Side-chain swaps in a nanobody against a DUF995 domain-containing protein

The target is a DUF995 domain-containing protein from Alphaproteobacteria.

Target sequence: MQVADAPLTAQEFEAYATGKTLSYAQGGVVWGAEQYLPGRRVIWAFTEDDCQYGHWFEDQGNICFLYEDQDQPQCWRFFRETTGLRAIFMGADGGTSLSEVGQSETPLNCPGPDVGV

Starting nanobody (numbered sequentially along the chain): EVQLVESGGGVVQPGGSLRLSCAASGFTSRRPFMYWYRQAAGIERELIASILSRNITLYVDSVKGRFTISRDNSENTMYLQMNSLRAEDTGLYYCAASSSGTYRTRSLYWGQGTLVTVSS

Co-folded model of the target and the binder:
Amino acid sequence: MQVADAPLTAQEFEAYATGKTLSYAQGGVVWGAEQYLPGRRVIWAFTEDDCQYGHWFEDQGNICFLYEDQDQPQCWRFFRETTGLRAIFMGADGGTSLSEVGQSETPLNCPGPDVGV
Amino acid sequence: EVQLVESGGGVVQPGGSLRLSCAASGFTSRRPFMYWYRQAAGIERELIASILSRNITLYVDSVKGRFTISRDNSENTMYLQMNSLRAEDTGLYYCAASSSGTYRTRSLYWGQGTLVTVSS
């Protein structure tokens, strides 16, 4: 099965991901999981103790993520495959490739968005 | 000092069941994400099940409905209940766990594996 040549648009990505928690792996080795919230917000986690809050945006056809403790975004191209998403990092040469290896509609065990701080 | 110790592997006939255990110790995280992988001869290790919380369990299609991952809250022990076993499930089963990492890298710890053989 050939992977689609065109990456997902921001709207297609938003429609796929929002409301889900997706787990990603590189070469069969799991990196972690990301919860996608309304308003293009995200929570990334490696463990229940280690949650990173951020948001994503579109930049020049890429889907870019900026987390609270980072000063530079990470930009990816997402492709839809029969088993889920595949993401290619748009930074350094040889781009990291991640594959979705699981999804759930259940939120991560991190605190969600608060009404206050 | 992180250790993952698998147990429960063995020889079973097709259609049979086994329950694997993975005891985790030495982690600084209170609740690492934990995983089961398997490796058949001549094939790369493949992820088959994940537990990210008591409420999030994930499976690859080839084991969905037959295998159940769970975790004992009090002892940081993960289990894999394997039902309706098939010859293609034969392989070395590894427990893996994350501790902490960065958003650009991952850190998995691995057990030594426990052998499951499904044969008549």

All structures and outcomes here come from model predictions, and none is an experimental measurement.

Round 1. The variant S99R+Y103N+L108Y has lower predicted affinity than the starting design. In the starting CDR3, Tyr103 rests against target Gln52, Asp69 and Gln70, Leu108 meets target Val29, and Ser99 only grazes target Thr47. The variant cannot be placed reliably, so its contacts can't tell us which swap hurts. The starting design stays.

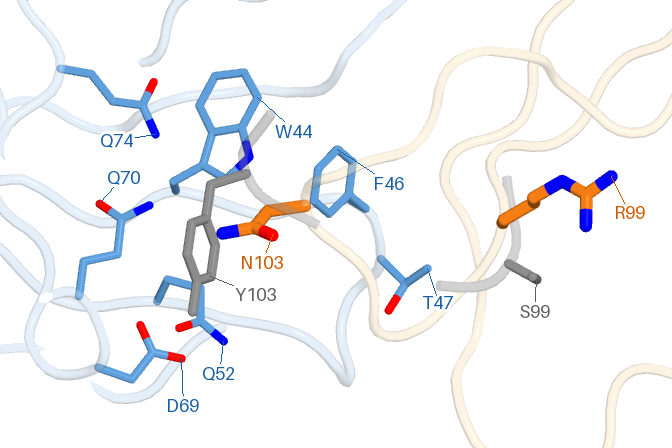
Y103N and S99R, overlaid on the earlier pose near target Thr47, Gln52, Asp69 and Gln70, with old side chains gray, new ones orange and target residues blue. These views use one predicted model apiece and draw its polar contacts as dashes; some don't hold up in repeat predictions, and the text doesn't count them.

Round 2. If I had to sum up the prediction for R106P in a word, it'd be better. In CDR3, Arg106 lies against target Val29 and Trp31, whereas Pro106 sits against Trp31 and Phe46. Proline's compact ring plausibly suits these two aromatics, and it may also stiffen the loop. Binder Tyr103 loses its contact with target Gln70, but the swap is carried forward.

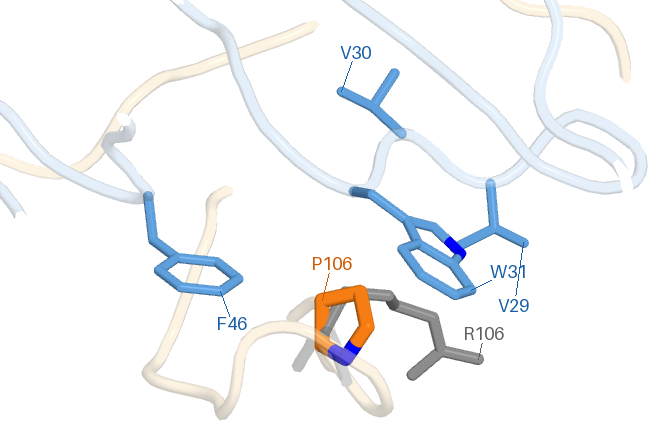
R106P beside target Val29, Val30, Trp31 and Phe46.

Round 3. P32Y against the best design so far: a large predicted advantage to the existing design, which stays. Pro32 in CDR1 hardly reaches target Thr47, and the tyrosine variant has no dependable binding geometry. With so little direct contact to lose, I suspect that proline shapes the loop or that tyrosine is too large here.

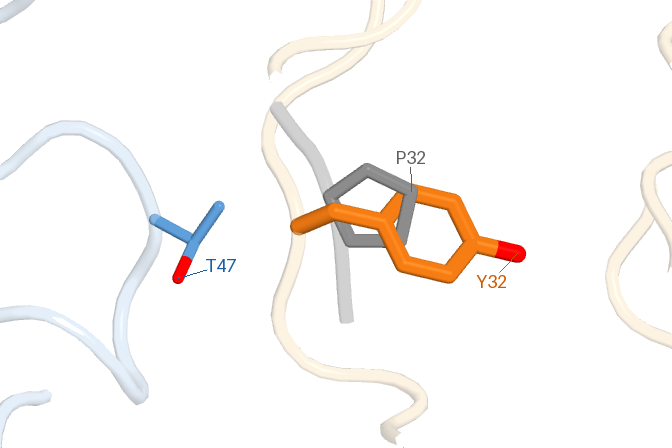
P32Y beside target Thr47.

Round 4. With L58F, the binder is expected to bind more tightly. Leu58 in CDR2 covers target Gly102 and Gln103, and Phe58 keeps both while adding Ser23 and Ser104. The broad, flat ring probably covers more of this strand surface. Phe58 joins Pro106 in the best design so far.

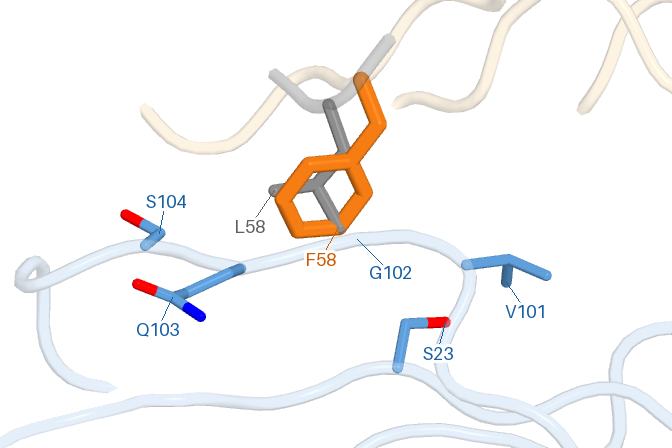
L58F with target Ser23, Gly102, Gln103 and Ser104.

Round 5. Per the model, binding after Y103N moves neither clearly up nor down. Binder Tyr103 leans on target Gln52, while Asn103 instead touches and hydrogen-bonds to target Trp44. One interaction seems to compensate for the other, and the design keeps Tyr103.

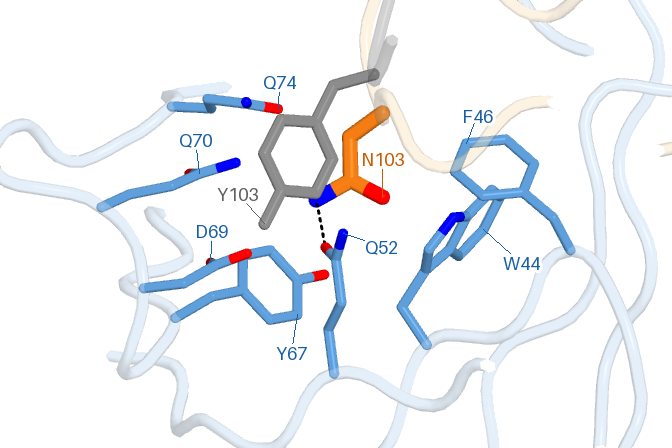
Y103N among target Trp44, Gln52, Asp69 and Gln70.

Round 6. Under R30S+I56L, predicted binding to the target is better. In CDR1, Arg30 has a backbone hydrogen bond to target Asp49, whereas Ser30 rests against target Thr47. Neighbouring binder Ser29 loses its packing against Thr47 and its hydrogen bonds to both residues. In CDR2, Leu56 meets target Thr106 and Leu108 just as Ile56 does. These contacts don't explain the gain, and neither swap can be credited alone. Both are kept.

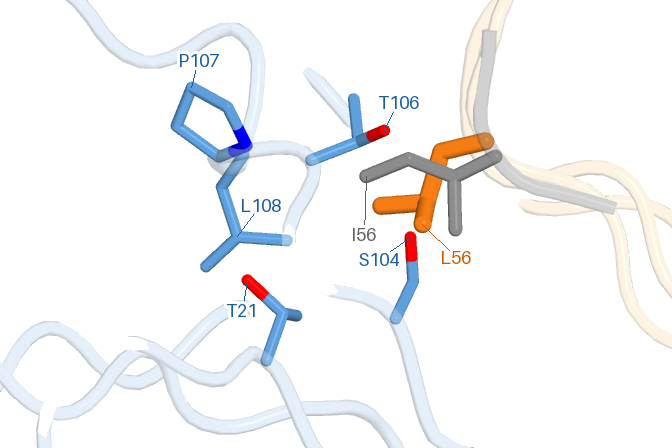
I56L near target Thr106, Pro107 and Leu108.

Round 7. The G101S variant has a computed affinity similar to that of the best design so far. Gly101 in CDR3 makes a backbone hydrogen bond to target Asp50, while Ser101 lacks it and only brushes target Phe46. That bond apparently contributes little overall. Gly101 stays.

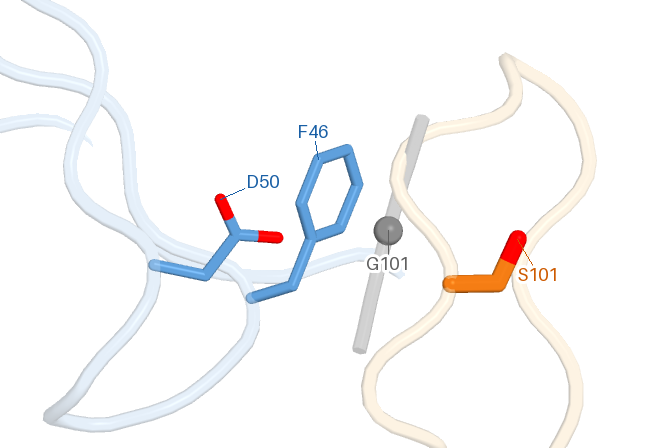
G101S with target Phe46 and Asp50.

Round 8. In a word, the prediction for F58L+S99D+S100T is better. Returning to Leu58 gives up target Ser23 and Ser104. Like the serines they replace, Asp99 only skims target Phe46 and Thr47, and Thr100 only skims Thr47 and Asp50. The new contacts appear in CDR1, where Ser29 regains its packing on target Thr47 and its hydrogen bond to target Asp49, and Ser30 adds a backbone hydrogen bond to Asp49. Since phenylalanine is favored as a single swap in round 4, the CDR3 pair may be helping indirectly, though it is not tested separately. All three swaps are carried forward.

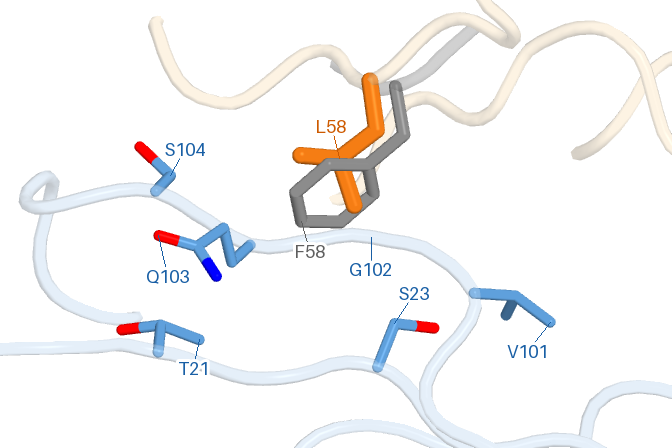
F58L with target Ser23, Gly102, Gln103 and Ser104.

Round 9. L52F+S98A versus the best design so far: in modelled binding, the advantage goes to the existing design. Leu52 in CDR2 scarcely meets target Ala33 and Glu48, while Phe52 settles against Ser23 and Ala33. In CDR3, Ala98 still touches target Phe46 but lacks the hydroxyl that lets Ser98 hydrogen-bond to its backbone. Losing that bond could outweigh the added packing, although Phe52 might itself fit poorly. Neither swap is kept.

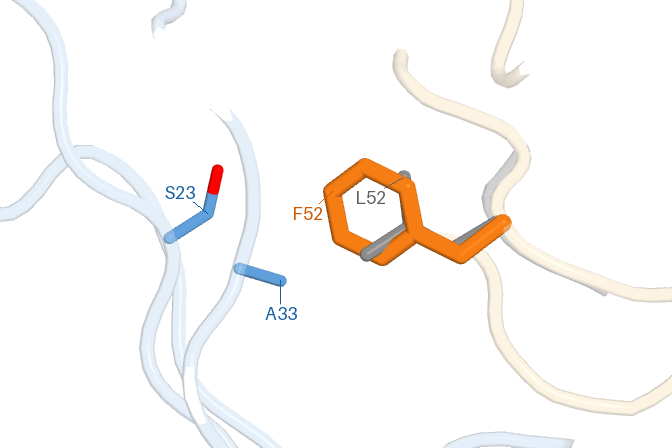
L52F beside target Ser23 and Ala33.

Round 10. With S98K+Y103F+R104M, the binder is expected to bind less tightly. Lys98 still touches target Phe46 but loses the hydrogen bond to its backbone, and the backbone pairing of binder Phe33 with Phe46 disappears too. Arg104 lies against target Gln74 and Phe89, whereas Met104 finds no steady partner. Phe103 does reach target Trp31, Trp44 and Gln74, where Tyr103 now only grazes Phe46 and Gln52, and binder Leu108 gains target Val30. As in round 9, extra packing seems not to make up for lost hydrogen bonds, and the variant is dropped.

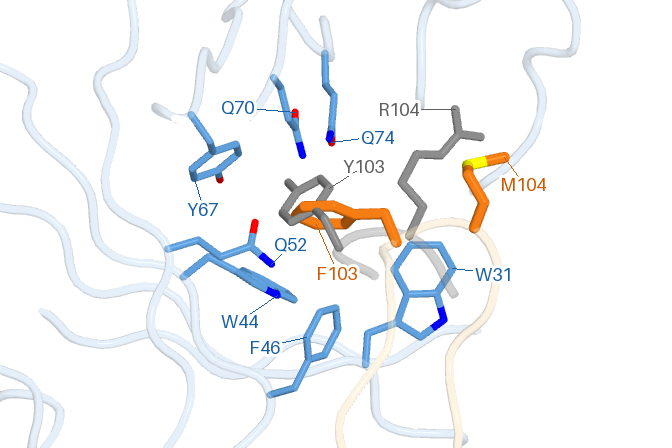
Y103F and R104M among target Trp31, Trp44, Phe46, Gln52 and Gln74.

Round 11. After T100I, the model leaves binding about where it was. Thr100 is only loosely in touch with target Thr47 and Asp50. Ile100 presses against Asp50, and binder Leu108 picks up target Val30. A hydrocarbon side chain probably gains little beside a carboxylate. Thr100 remains.

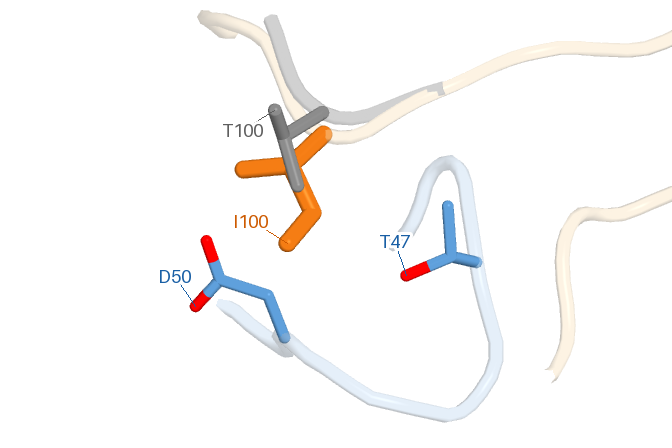
T100I beside target Thr47 and Asp50.

Round 12. Under S29R, predicted binding is essentially unaffected. Ser29 touches target Thr47 and hydrogen-bonds to Asp49, while Arg29 lies along Asp49 and Asp50 and forms a salt bridge with the latter. A positive charge suits this acidic loop, but the lost hydrogen bond and the cost of ordering a long side chain may cancel the benefit. Ser29 stays.

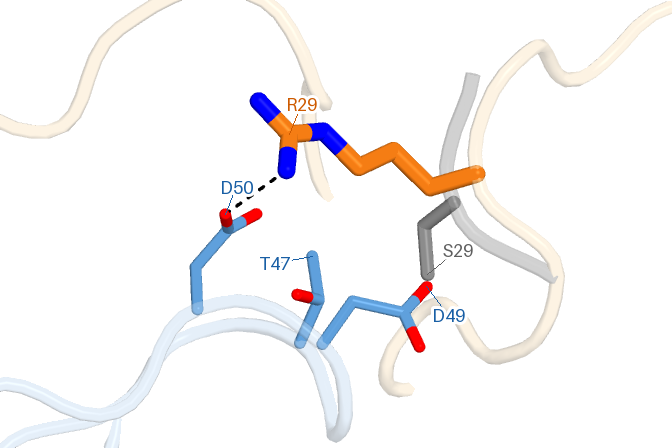
S29R with target Thr47, Asp49 and Asp50.

Round 13. The variant L52H+T102F+R104W has far lower predicted affinity than the best design so far. Beforehand, Leu52 makes only glancing contact with target Ala33 and Glu48, as does Thr102 with Phe46, while Arg104 rests on target Gln74 and Phe89. No trustworthy complex emerges for the variant, so crowding by the three new rings is only a guess. The swaps are discarded.

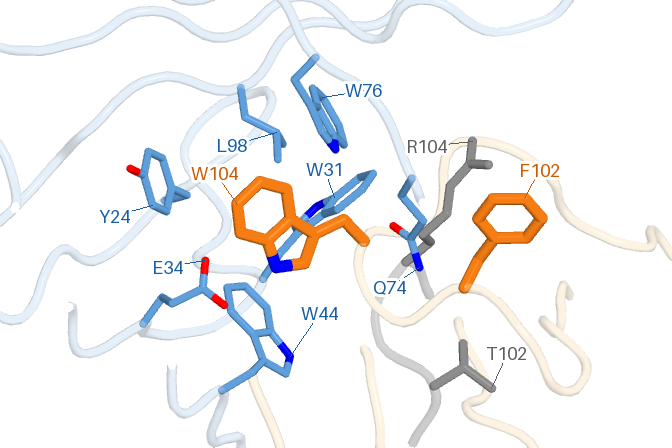
R104W and T102F near target Trp31, Trp44, Gln74 and Trp76.

Round 14. Summed up briefly, the prediction for F33L+Y35T is much worse. Phe33 in CDR1 contacts target Ala45, Phe46, Thr47, Glu48 and Leu108 and pairs backbone to backbone with Phe46, while Tyr35 covers target Val30. The model cannot settle on a placement for the variant. Shrinking both aromatics probably hollows out the middle of the interface, though their shares can't be separated. Both rings stay.

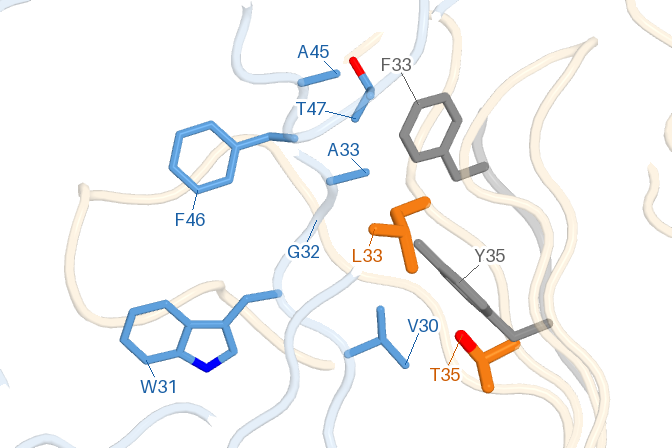
F33L and Y35T with target Val30, Ala45, Phe46 and Thr47.

Round 15. S29D+P32E+L52D against the best design so far: the existing design keeps its place by a wide predicted margin. Ser29 touches target Thr47 and bonds to Asp49, Pro32 sits at the edge of Thr47, and Leu52 lies near Ala33 and Glu48. The variant's position is uncertain, but three new carboxylates would plausibly be repelled by target Glu48, Asp49 and Asp50. Losing Pro32 may also matter, as round 3 suggests.

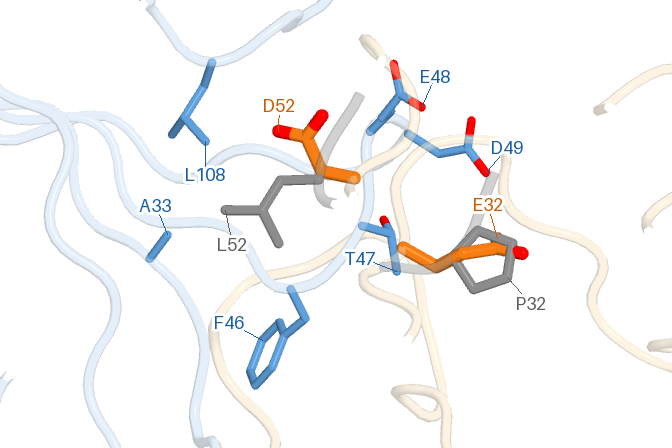
L52D and P32E, overlaid on the earlier pose near target Ala33, Thr47, Glu48 and Asp49.

Round 16. With R31P+P106L, the binder is expected to bind far less tightly. Arg31 in CDR1 lies against target Glu48, pairs with its backbone and makes another backbone hydrogen bond to Asp49. Pro106 sits on target Trp31 and Phe46. The variant gives no reliable contacts to compare. Proline lacks a backbone NH and could disrupt the pairing at position 31, while Leu106 removes the ring favored in round 2, so either may be responsible. Neither is kept.

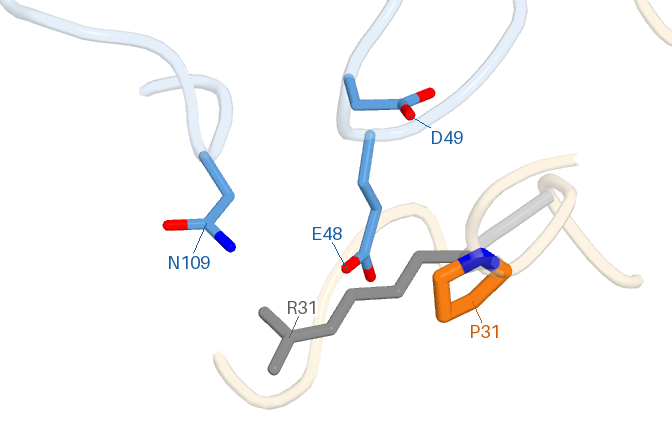
R31P beside target Glu48, Asp49 and Asn109.

Round 17. Per the model, binding after Y35E+L108Y moves sharply downward. Binder Tyr35 and Leu108 cover target Val30 and Val29, respectively, and the variant has no convincing bound arrangement. Glutamate would put a charge against a nonpolar patch, and tyrosine may be too bulky at 108. That fits rounds 1 and 14, although neither position is ever changed alone. The variant is set aside.

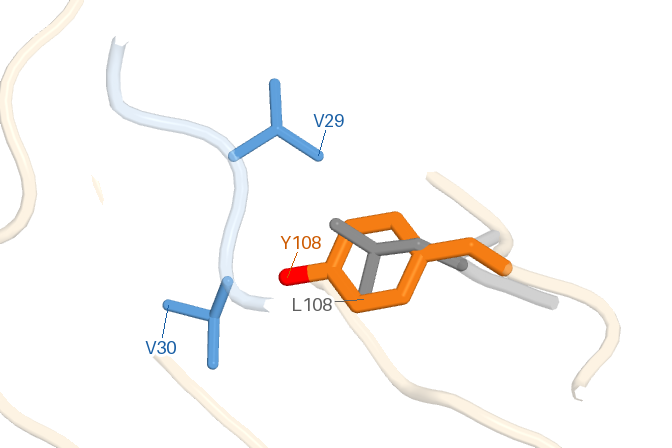
L108Y, overlaid on the earlier pose beside target Val29 and Val30.

The best design overall is the one from round 8. It carries R30S+I56L+S99D+S100T+R106P, has a confidently modelled interface, and is predicted to bind far better than the start.

Final sequence: EVQLVESGGGVVQPGGSLRLSCAASGFTSSRPFMYWYRQAAGIERELIASILSRNLTLYVDSVKGRFTISRDNSENTMYLQMNSLRAEDTGLYYCAASDTGTYRTPSLYWGQGTLVTVSS

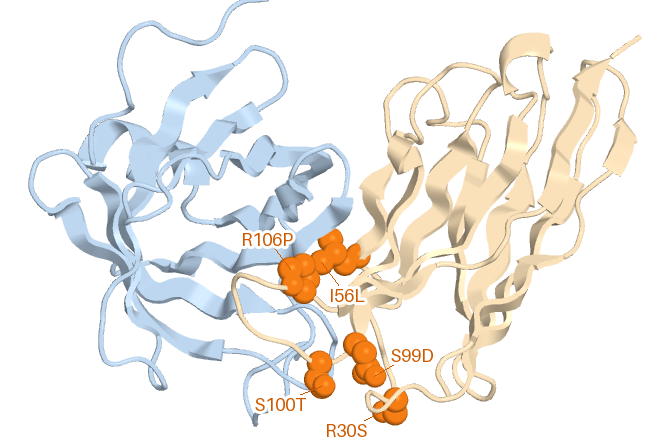
The whole final complex, with the target pale blue, the binder pale orange and side chains that differ from the start shown as orange spheres.

So what does this target want? The predictions favor a binder that hydrogen-bonds along the target stretch from Phe46 to Asp49, using the backbones of binder residues 30, 31 and 33 and the small hydroxyl side chains of Ser29 and Ser98. Pro32 probably supports that arrangement. Around it, they favor aromatics at binder positions 33 and 35, framework Tyr37 bonding to the backbone of target Gly28 and Val30, and leucines at binder positions 47 and 108 over the target's valines.

Single swaps give the clearest support to proline at binder position 106, against target Trp31 and Phe46, and to phenylalanine at 58, although the best design has leucine there and Phe58 is untested alongside Asp99 and Thr100. Leu56 and Arg104 supply further packing, but are only ever changed together with other residues. Binder positions 29, 100, 101 and 103 each tolerate the one replacement tried alone.

The predictions argue against tyrosine at binder position 32, and against combinations that remove the Ser98 hydroxyl, shrink the CDR1 aromatics, put proline at 31, add rings at 52, 102 and 104, or bring acidic side chains into CDR1 and position 52. Extra contacts alone do not reliably improve predicted binding, especially when they come at the expense of hydrogen bonds to the backbone of target Phe46.